Designing a minibinder for UPF0235 protein HGMM_F27H04C03

The target is UPF0235 protein HGMM_F27H04C03, from Bacteria candidate phyla.

Target sequence: MYTVHAMLREDAEGVVLTVRVKPRARRNSIIGMRNDALLVEVTAPPEQNKANDAVIALLAEALNISKSRVELLSGQTHRDKRLRIWGLTPSQCWERLQVVLGQRP

Starting binder sequence: HLIYLILFLIYRRLARIFGRPFLRFDRRKDAAQAEGKDPALAARHLAQSDYFFSFYKHYAKRRRAAEEKLMQ

In silico complex, binder last:
């Protein structure tokens, strides 16, 4: 069970999400949550733009929003990234992420 | 500081003007997807939402920049 407030913070422009990324994985997927961060794996290599683009695309798909609504705030060269989600409330983000996490076997 | 206050108020108003239709069409897209009868309708609502979002995001960021200048 995941808490909304642990990894999701609301600010004036949207919801800020903390993500930890594992590059060079077998697939693009949301793995789960650990230490108040969303665990994400991507197939892209760890090079700055490719892994970041893959994370953005994965989150947009999981949240059912356009990629333009996912903005990388920090962590461009690090596995720990902070992203802003435009146009959703913290509860909406949590509900949509829970659907994806519940679909994992 | 006066010029940044004027810009802040202008950008705040513009962000609100575009933010309302952005969210309205986003809700319509979600509703059409949930109903599941017309994927083309959901796509049209999404396109409209994205159109307004581009303006909303632009002015929301400029509003924040002007606000930061007021704090200096």
């Amino acid at each position: 069970m995941y808490t909304v407030h642990a990894m999701l913070r609301e600010d004036a422009e949207g919801v800020v999400l903390t993500v930890r990324v594992k590059p060079r994985a077998r697939r693009n997927s949301i793995i789960g949550m650990r230490n108040d961060a969303l665990l994400v794996e991507v197939t892209a290599p760890p090079e700055q733009n490719k892994a970041n683009d893959a994370v953005i695309a994965l989150l947009a798909e999981a949240l059912n929003i356009s990629k333009s609504r996912v903005e990388l705030l920090s962590g461009q060269t690090h596995r720990d990234k902070r992203l802003r989600i435009w146009g959703l409330t913290p509860s909406q983000c949590w509900e949509r992420l829970q659907v994806v996490l519940g679909q994992r076997p | 500081h006066l010029i940044y206050l004027i810009l802040f108020l202008i950008y705040r108003r513009l962000a609100r003007i575009f933010g309302r239709p952005f969210l309205r069409f986003d809700r319509r897209k979600d509703a059409a997807q949930a109903e599941g009868k017309d994927p083309a309708l959901a796509a049209r609502h999404l396109a409209q939402s994205d159109y307004f979002f581009s303006f909303y995001k632009h002015y929301a960021k400029r509003r924040r920049a002007a606000e930061e200048k007021l704090m200096q």

All structures and binding outcomes here are computed predictions, not measurements.

1. Does D30N+Y56L help or harm predicted binding? It harms it greatly. In the starting design, D30 on the binder's first helix forms a salt bridge with target R96, and Y56 on the second helix packs against target W86. Asparagine lacks the charge and leaves no salt bridge possible, while leucine lacks the aromatic ring. The mutant has no reliable pose, so its contacts are unknown.

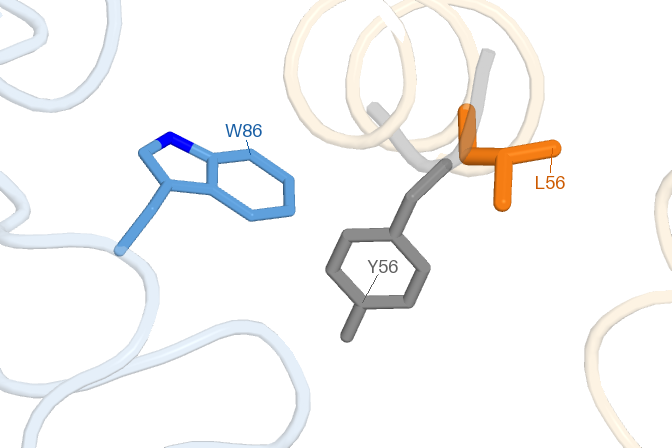
Y56L near target W86, overlaid on the earlier design's pose, with the old side chain gray, the new one orange and target residues blue. In every panel, a dashed line is a polar contact in that particular model; the discussion ignores those that don't recur across predictions.

2. Does A60G+K69R improve recognition of the target? No, predicted recognition worsens sharply. Binder A60 rests against target W86, while binder K69 has no steady contact. Glycine removes the methyl group and tends to loosen helices, which may explain why the model cannot place this mutant with confidence.

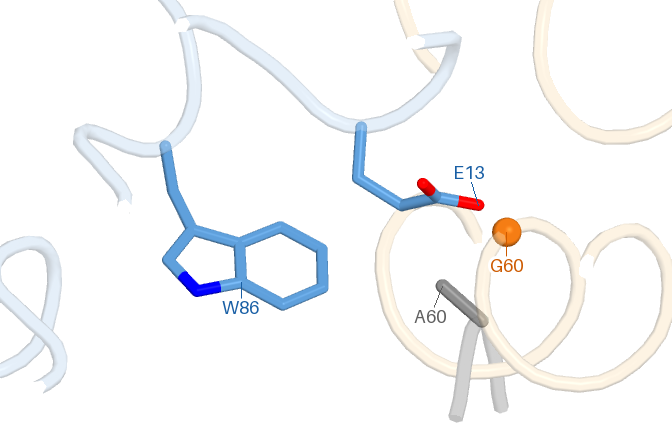
A60G beside target E13 and W86.

3. Is it true that Q33K+R64Y would impair recognition? True, and severely, in the prediction. Binder Q33 hydrogen-bonds to target N64, and binder R64 packs and forms a salt bridge with E13 in a target loop. Lysine cannot accept a hydrogen bond as glutamine can, and tyrosine has no positive charge. Either could account for the uncertain pose.

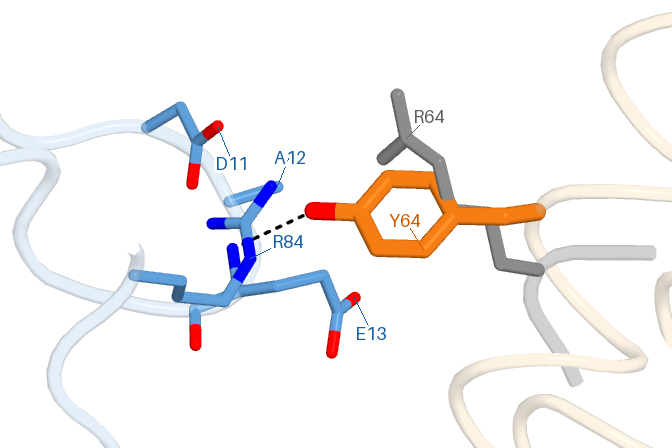
R64Y with target D11, A12, E13 and R84.

4. Is binding gained or reduced with D50E+R64L? Predicted binding is much reduced. Binder D50, on the second helix, hydrogen-bonds to target S66 and pairs with target R69. Glutamate keeps the charge but holds it farther out, and leucine cannot make a salt bridge with target E13. No dependable pose shows which matters more.

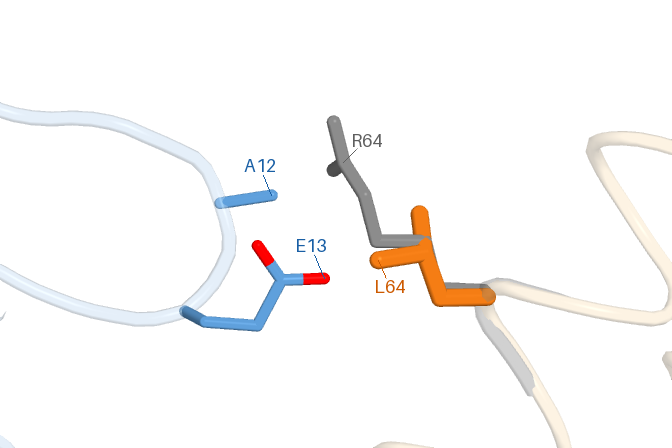
R64L near target A12 and E13, overlaid on the earlier design's pose.

5. What's the binding verdict on K29E+K57R? Unfavorable: far weaker predicted binding. Binder K29 hydrogen-bonds to the backbone of target N64, close to the like charge of target R96, and binder K57 lies against target W86. Glutamate might ease the repulsion but cannot donate that bond, and arginine brings a broader tip to the tryptophan. The mutant's placement is unresolved.

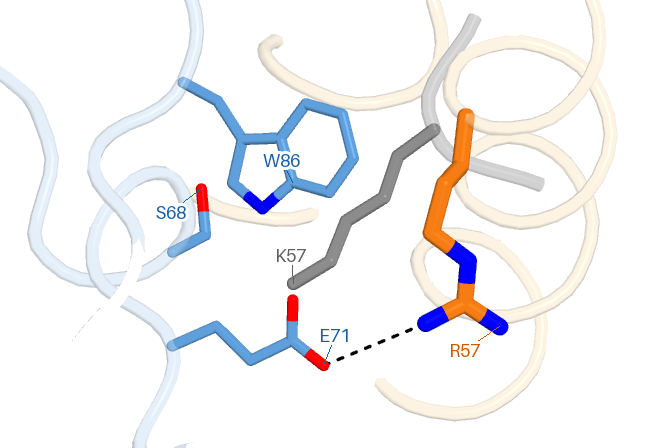
K57R with target S68, E71 and W86.

6. Does F53W+R63H help or harm? It harms predicted binding. Binder F53 packs among target S68, R69 and W86, and binder R63 forms a salt bridge with target E13. Tryptophan may be too bulky for that space, and histidine is shorter than arginine and mostly neutral. Both explanations are inferences, since the pose is uncertain.

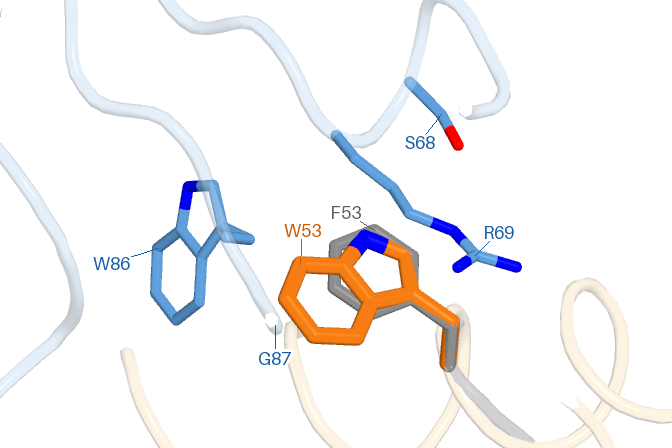
F53W near target S68, R69, W86 and G87, overlaid on the earlier design's pose.

7. Does the more conservative F53Y+R63K improve recognition? No, it is predicted to be far worse. Tyrosine adds a hydroxyl where the binder's ring meets target S68, R69 and W86, and lysine offers target E13 the same charge with less reach. No reliable pose emerges, so the contacts cannot explain why such small changes cost so much.

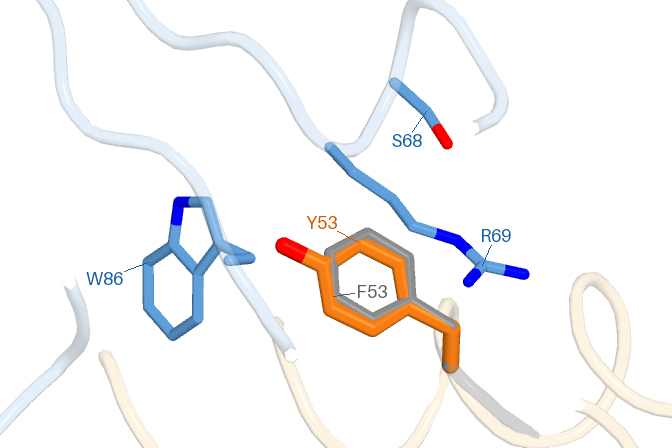
F53Y near target S68, R69 and W86, overlaid on the earlier design's pose.

8. Would F53L+K57S impair recognition? Yes, the model expects a large loss and finds no convincing arrangement. Both original binder residues press on target W86 from neighboring helical turns. Leucine gives up the flat ring and serine the long hydrocarbon stem, probably leaving the tryptophan less well covered.

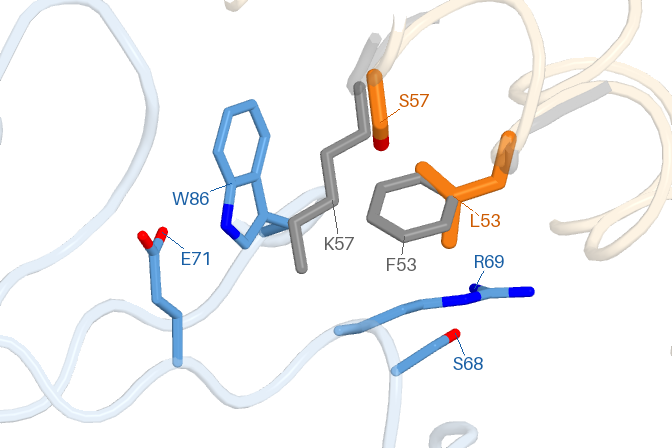
F53L+K57S near target S68, R69, E71 and W86, overlaid on the earlier design's pose.

9. Is binding gained or reduced with D26Y+K57F? Greatly reduced, by the prediction. Binder D26, on the first helix, forms a salt bridge with target R69 that tyrosine cannot make. Phenylalanine could in principle pack on target W86, as binder K57 does, but the pose is too uncertain to tell.

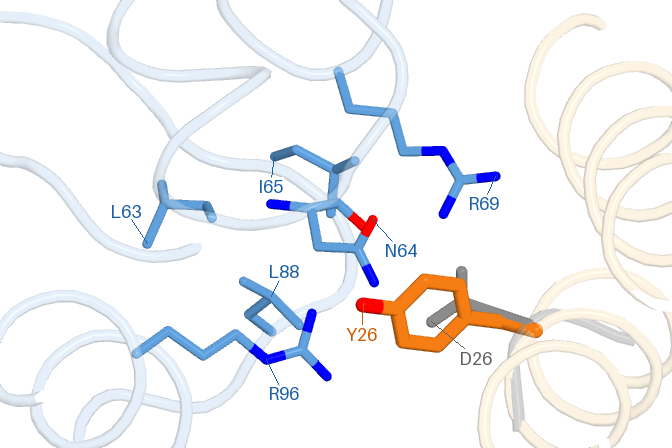
D26Y near target L63, N64, I65, R69, L88 and R96, overlaid on the earlier design's pose.

10. What's the verdict on F22Q+R64K? Strongly unfavorable for predicted binding. Binder F22, on the first helix, packs against target R69 and G87, and glutamine replaces that nonpolar ring with a polar amide. Lysine keeps the charge facing target E13 but loses arginine's flat, many-donor tip. The resulting contacts cannot be established.

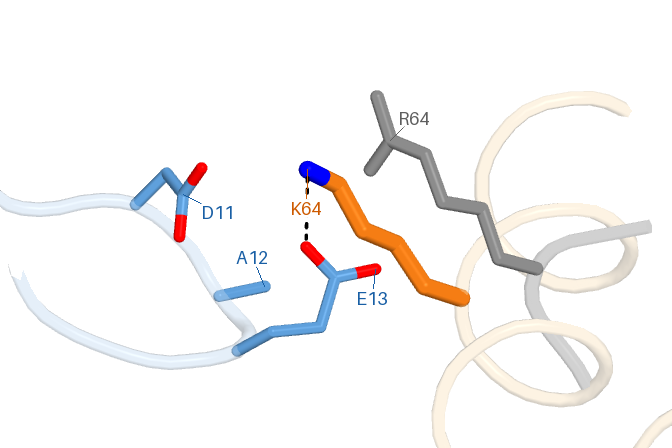
R64K with target D11, A12 and E13.

11. Does D30E+F53S help or harm? It badly harms predicted binding, again without a trustworthy pose. Glutamate lengthens the acid that pairs with target R96, and serine removes the ring between target S68, R69 and W86. Larger, smaller and more polar replacements for binder F53 have now all accompanied losses, suggesting a close fit, though none is tested alone.

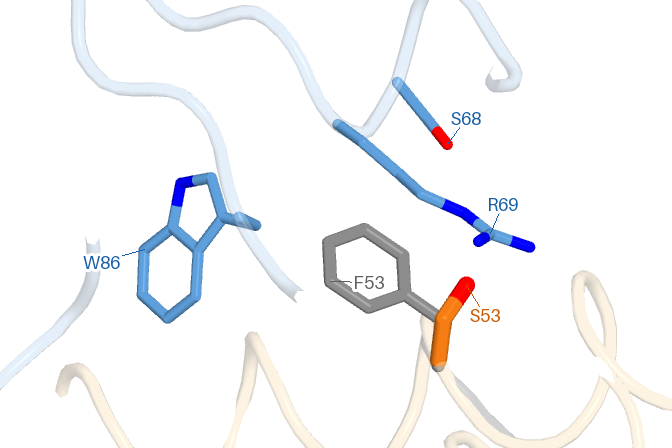
F53S near target S68, R69 and W86, overlaid on the earlier design's pose.

12. Does A60G+R64L improve recognition? No, predicted recognition worsens, and the pose stays uncertain. The binder gives up a methyl group against target W86 and a charge against target E13. The loss is milder than when either mutation had its earlier partner, a difference the contacts do not explain.

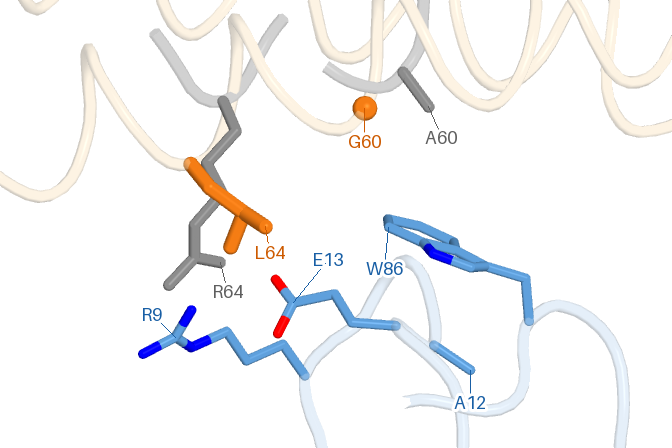
A60G+R64L with target R9, A12, E13 and W86.

13. Is it true that L23Y+K29R would impair recognition? Not true; predicted recognition improves greatly. Binder Y23 packs on target G87 as leucine did, and its flat ring may suit a residue with no side chain. Binder R29 keeps the hydrogen bond to the backbone of target N64 and adds another to that residue, plausibly because arginine has more donors. The credit cannot be divided, and both mutations carry forward in the best design so far.

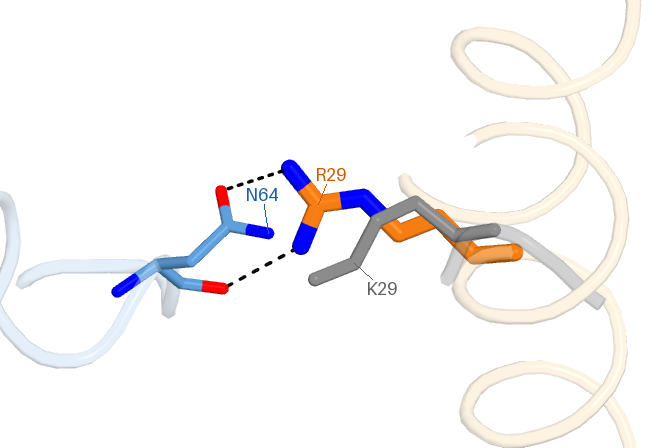
K29R beside target N64.

14. Is binding gained or reduced with R29K+Q33N? Predicted binding is reduced relative to the new best. Binder K29 makes neither of arginine's hydrogen bonds to target N64 and sits near the positive target R69. Binder N33, one carbon shorter than glutamine, loses its bond to target N64 too. Releasing that loop residue is the likely cost.

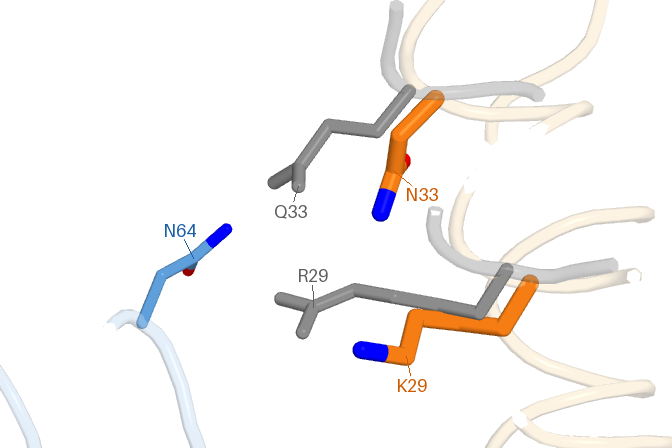
R29K+Q33N beside target N64.

15. What's the verdict on Y23L+D50N? Unfavorable: weaker predicted binding. Binder L23 still packs on target G87, but N50 only grazes target S66, lacking aspartate's hydrogen bond there and its salt bridge with target R69. Binder S49 also loses its hydrogen bond to that arginine. The smaller side chain at 23, the lost polar contacts, or both could be responsible.

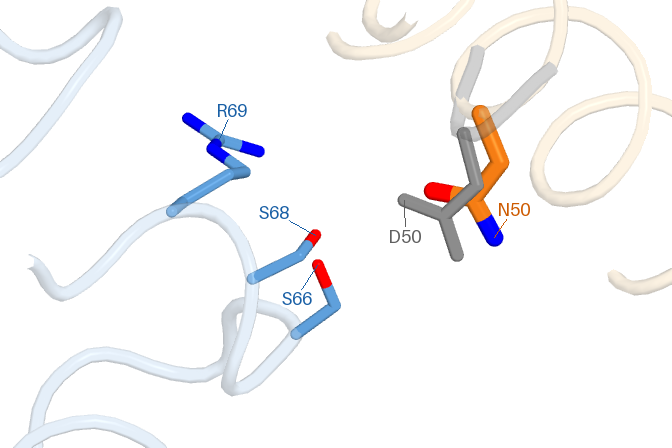
D50N with target S66, S68 and R69.

16. Does F25Y+R29K help or harm? It harms predicted binding. Binder position 25 has no steady target contact with either ring, whereas lysine at 29 loses arginine's bonds to target N64 and finds no other partner. This again points toward arginine, though an indirect effect of F25Y remains possible.

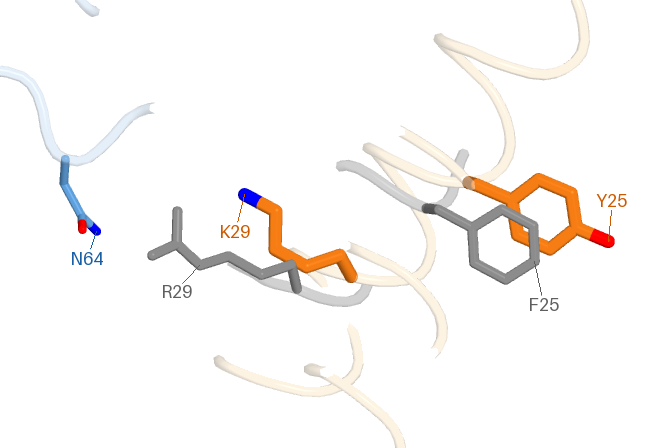
F25Y+R29K with target N64.

17. Does L46Y+R63M improve recognition? No, predicted recognition falls steeply. Binder L46, on the second helix, only brushes target S66 and R69, while Y46 packs on target I65, S66 and R69 and hydrogen-bonds to the S66 backbone. Neutral binder M63, however, loses the salt bridge with target E13. Either that loss outweighs the added contacts or the tyrosine fits less comfortably than they suggest.

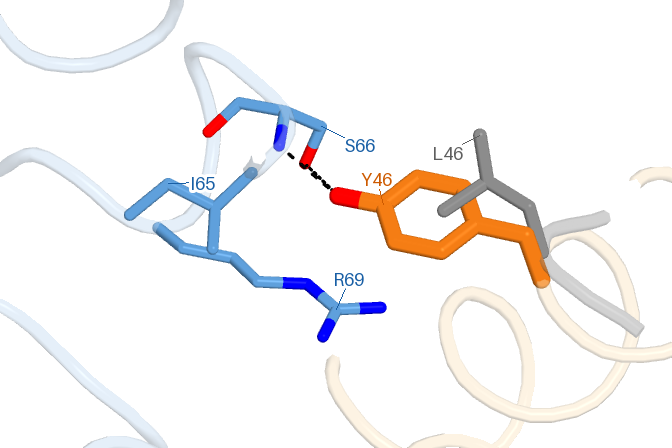
L46Y with target I65, S66 and R69.

18. Would L46A+D50N impair recognition? No, recognition is predicted to improve, and both mutations are kept. Binder A46 has no steady target contact, and N50 retains the hydrogen bond to target S66, although binder positions 49 and 50 both lose their links to target R69. Binder R29 now also packs on target N64, while lying near the positive target R69 and R96. D50N accompanied a loss when paired with Y23L, so context seems to matter. Trimming position 46 may let the binder settle differently, but the contacts do not clearly explain the gain.

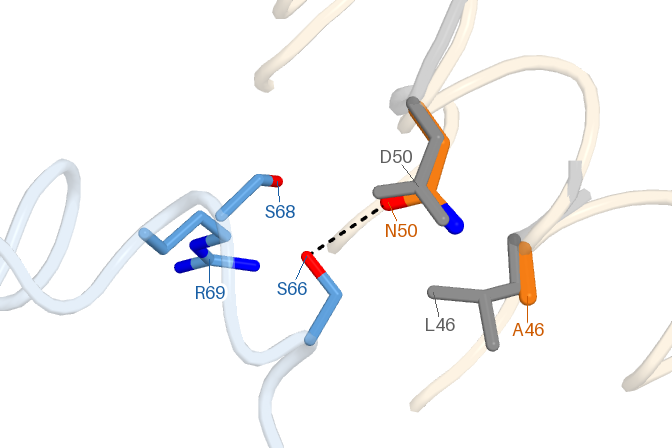
L46A+D50N with target S66, S68 and R69.

The best design overall carries L23Y+K29R+L46A+D50N. It has a confidently modelled interface and is predicted to bind far better than the start.

Final binder sequence: HLIYLILFLIYRRLARIFGRPFYRFDRRRDAAQAEGKDPALAARHAAQSNYFFSFYKHYAKRRRAAEEKLMQ

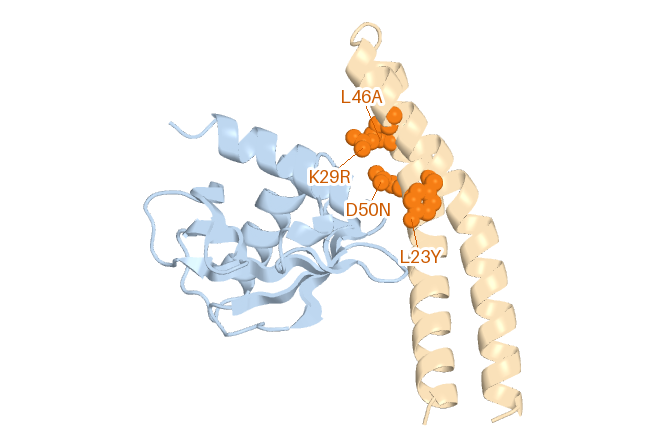
The whole final complex, with the target pale blue, the binder pale orange and side chains that differ from the start as orange spheres.

What does this target want from a binder? The predictions favor a second helix that covers target W86 with F53, Y56, A60 and the long stems of K57 and K61, with phenylalanine at 53 also meeting target S68 and R69. Positive side chains belong toward the end of that helix: binder K61 pairs with target E71, R63 with target E13, and R64 with target D11 and E13.

On the first helix, they favor aromatic F22 and Y23 against target G87, acidic D26 and D30 opposite target R69 and R96, and long hydrogen-bonding R29 and Q33 at target N64. Binder position 50 suits a short polar partner for target S66, and can do without its charge when alanine sits at 46 and tyrosine at 23.

The predictions argue against replacing F53, putting glycine at 60, shortening the side chains that reach target N64, or removing the arginines facing target E13. Even conservative swaps appear in mutants with large predicted losses, and extra contacts do not guarantee a gain. Because every mutant changes two residues, each single-position preference remains an inference.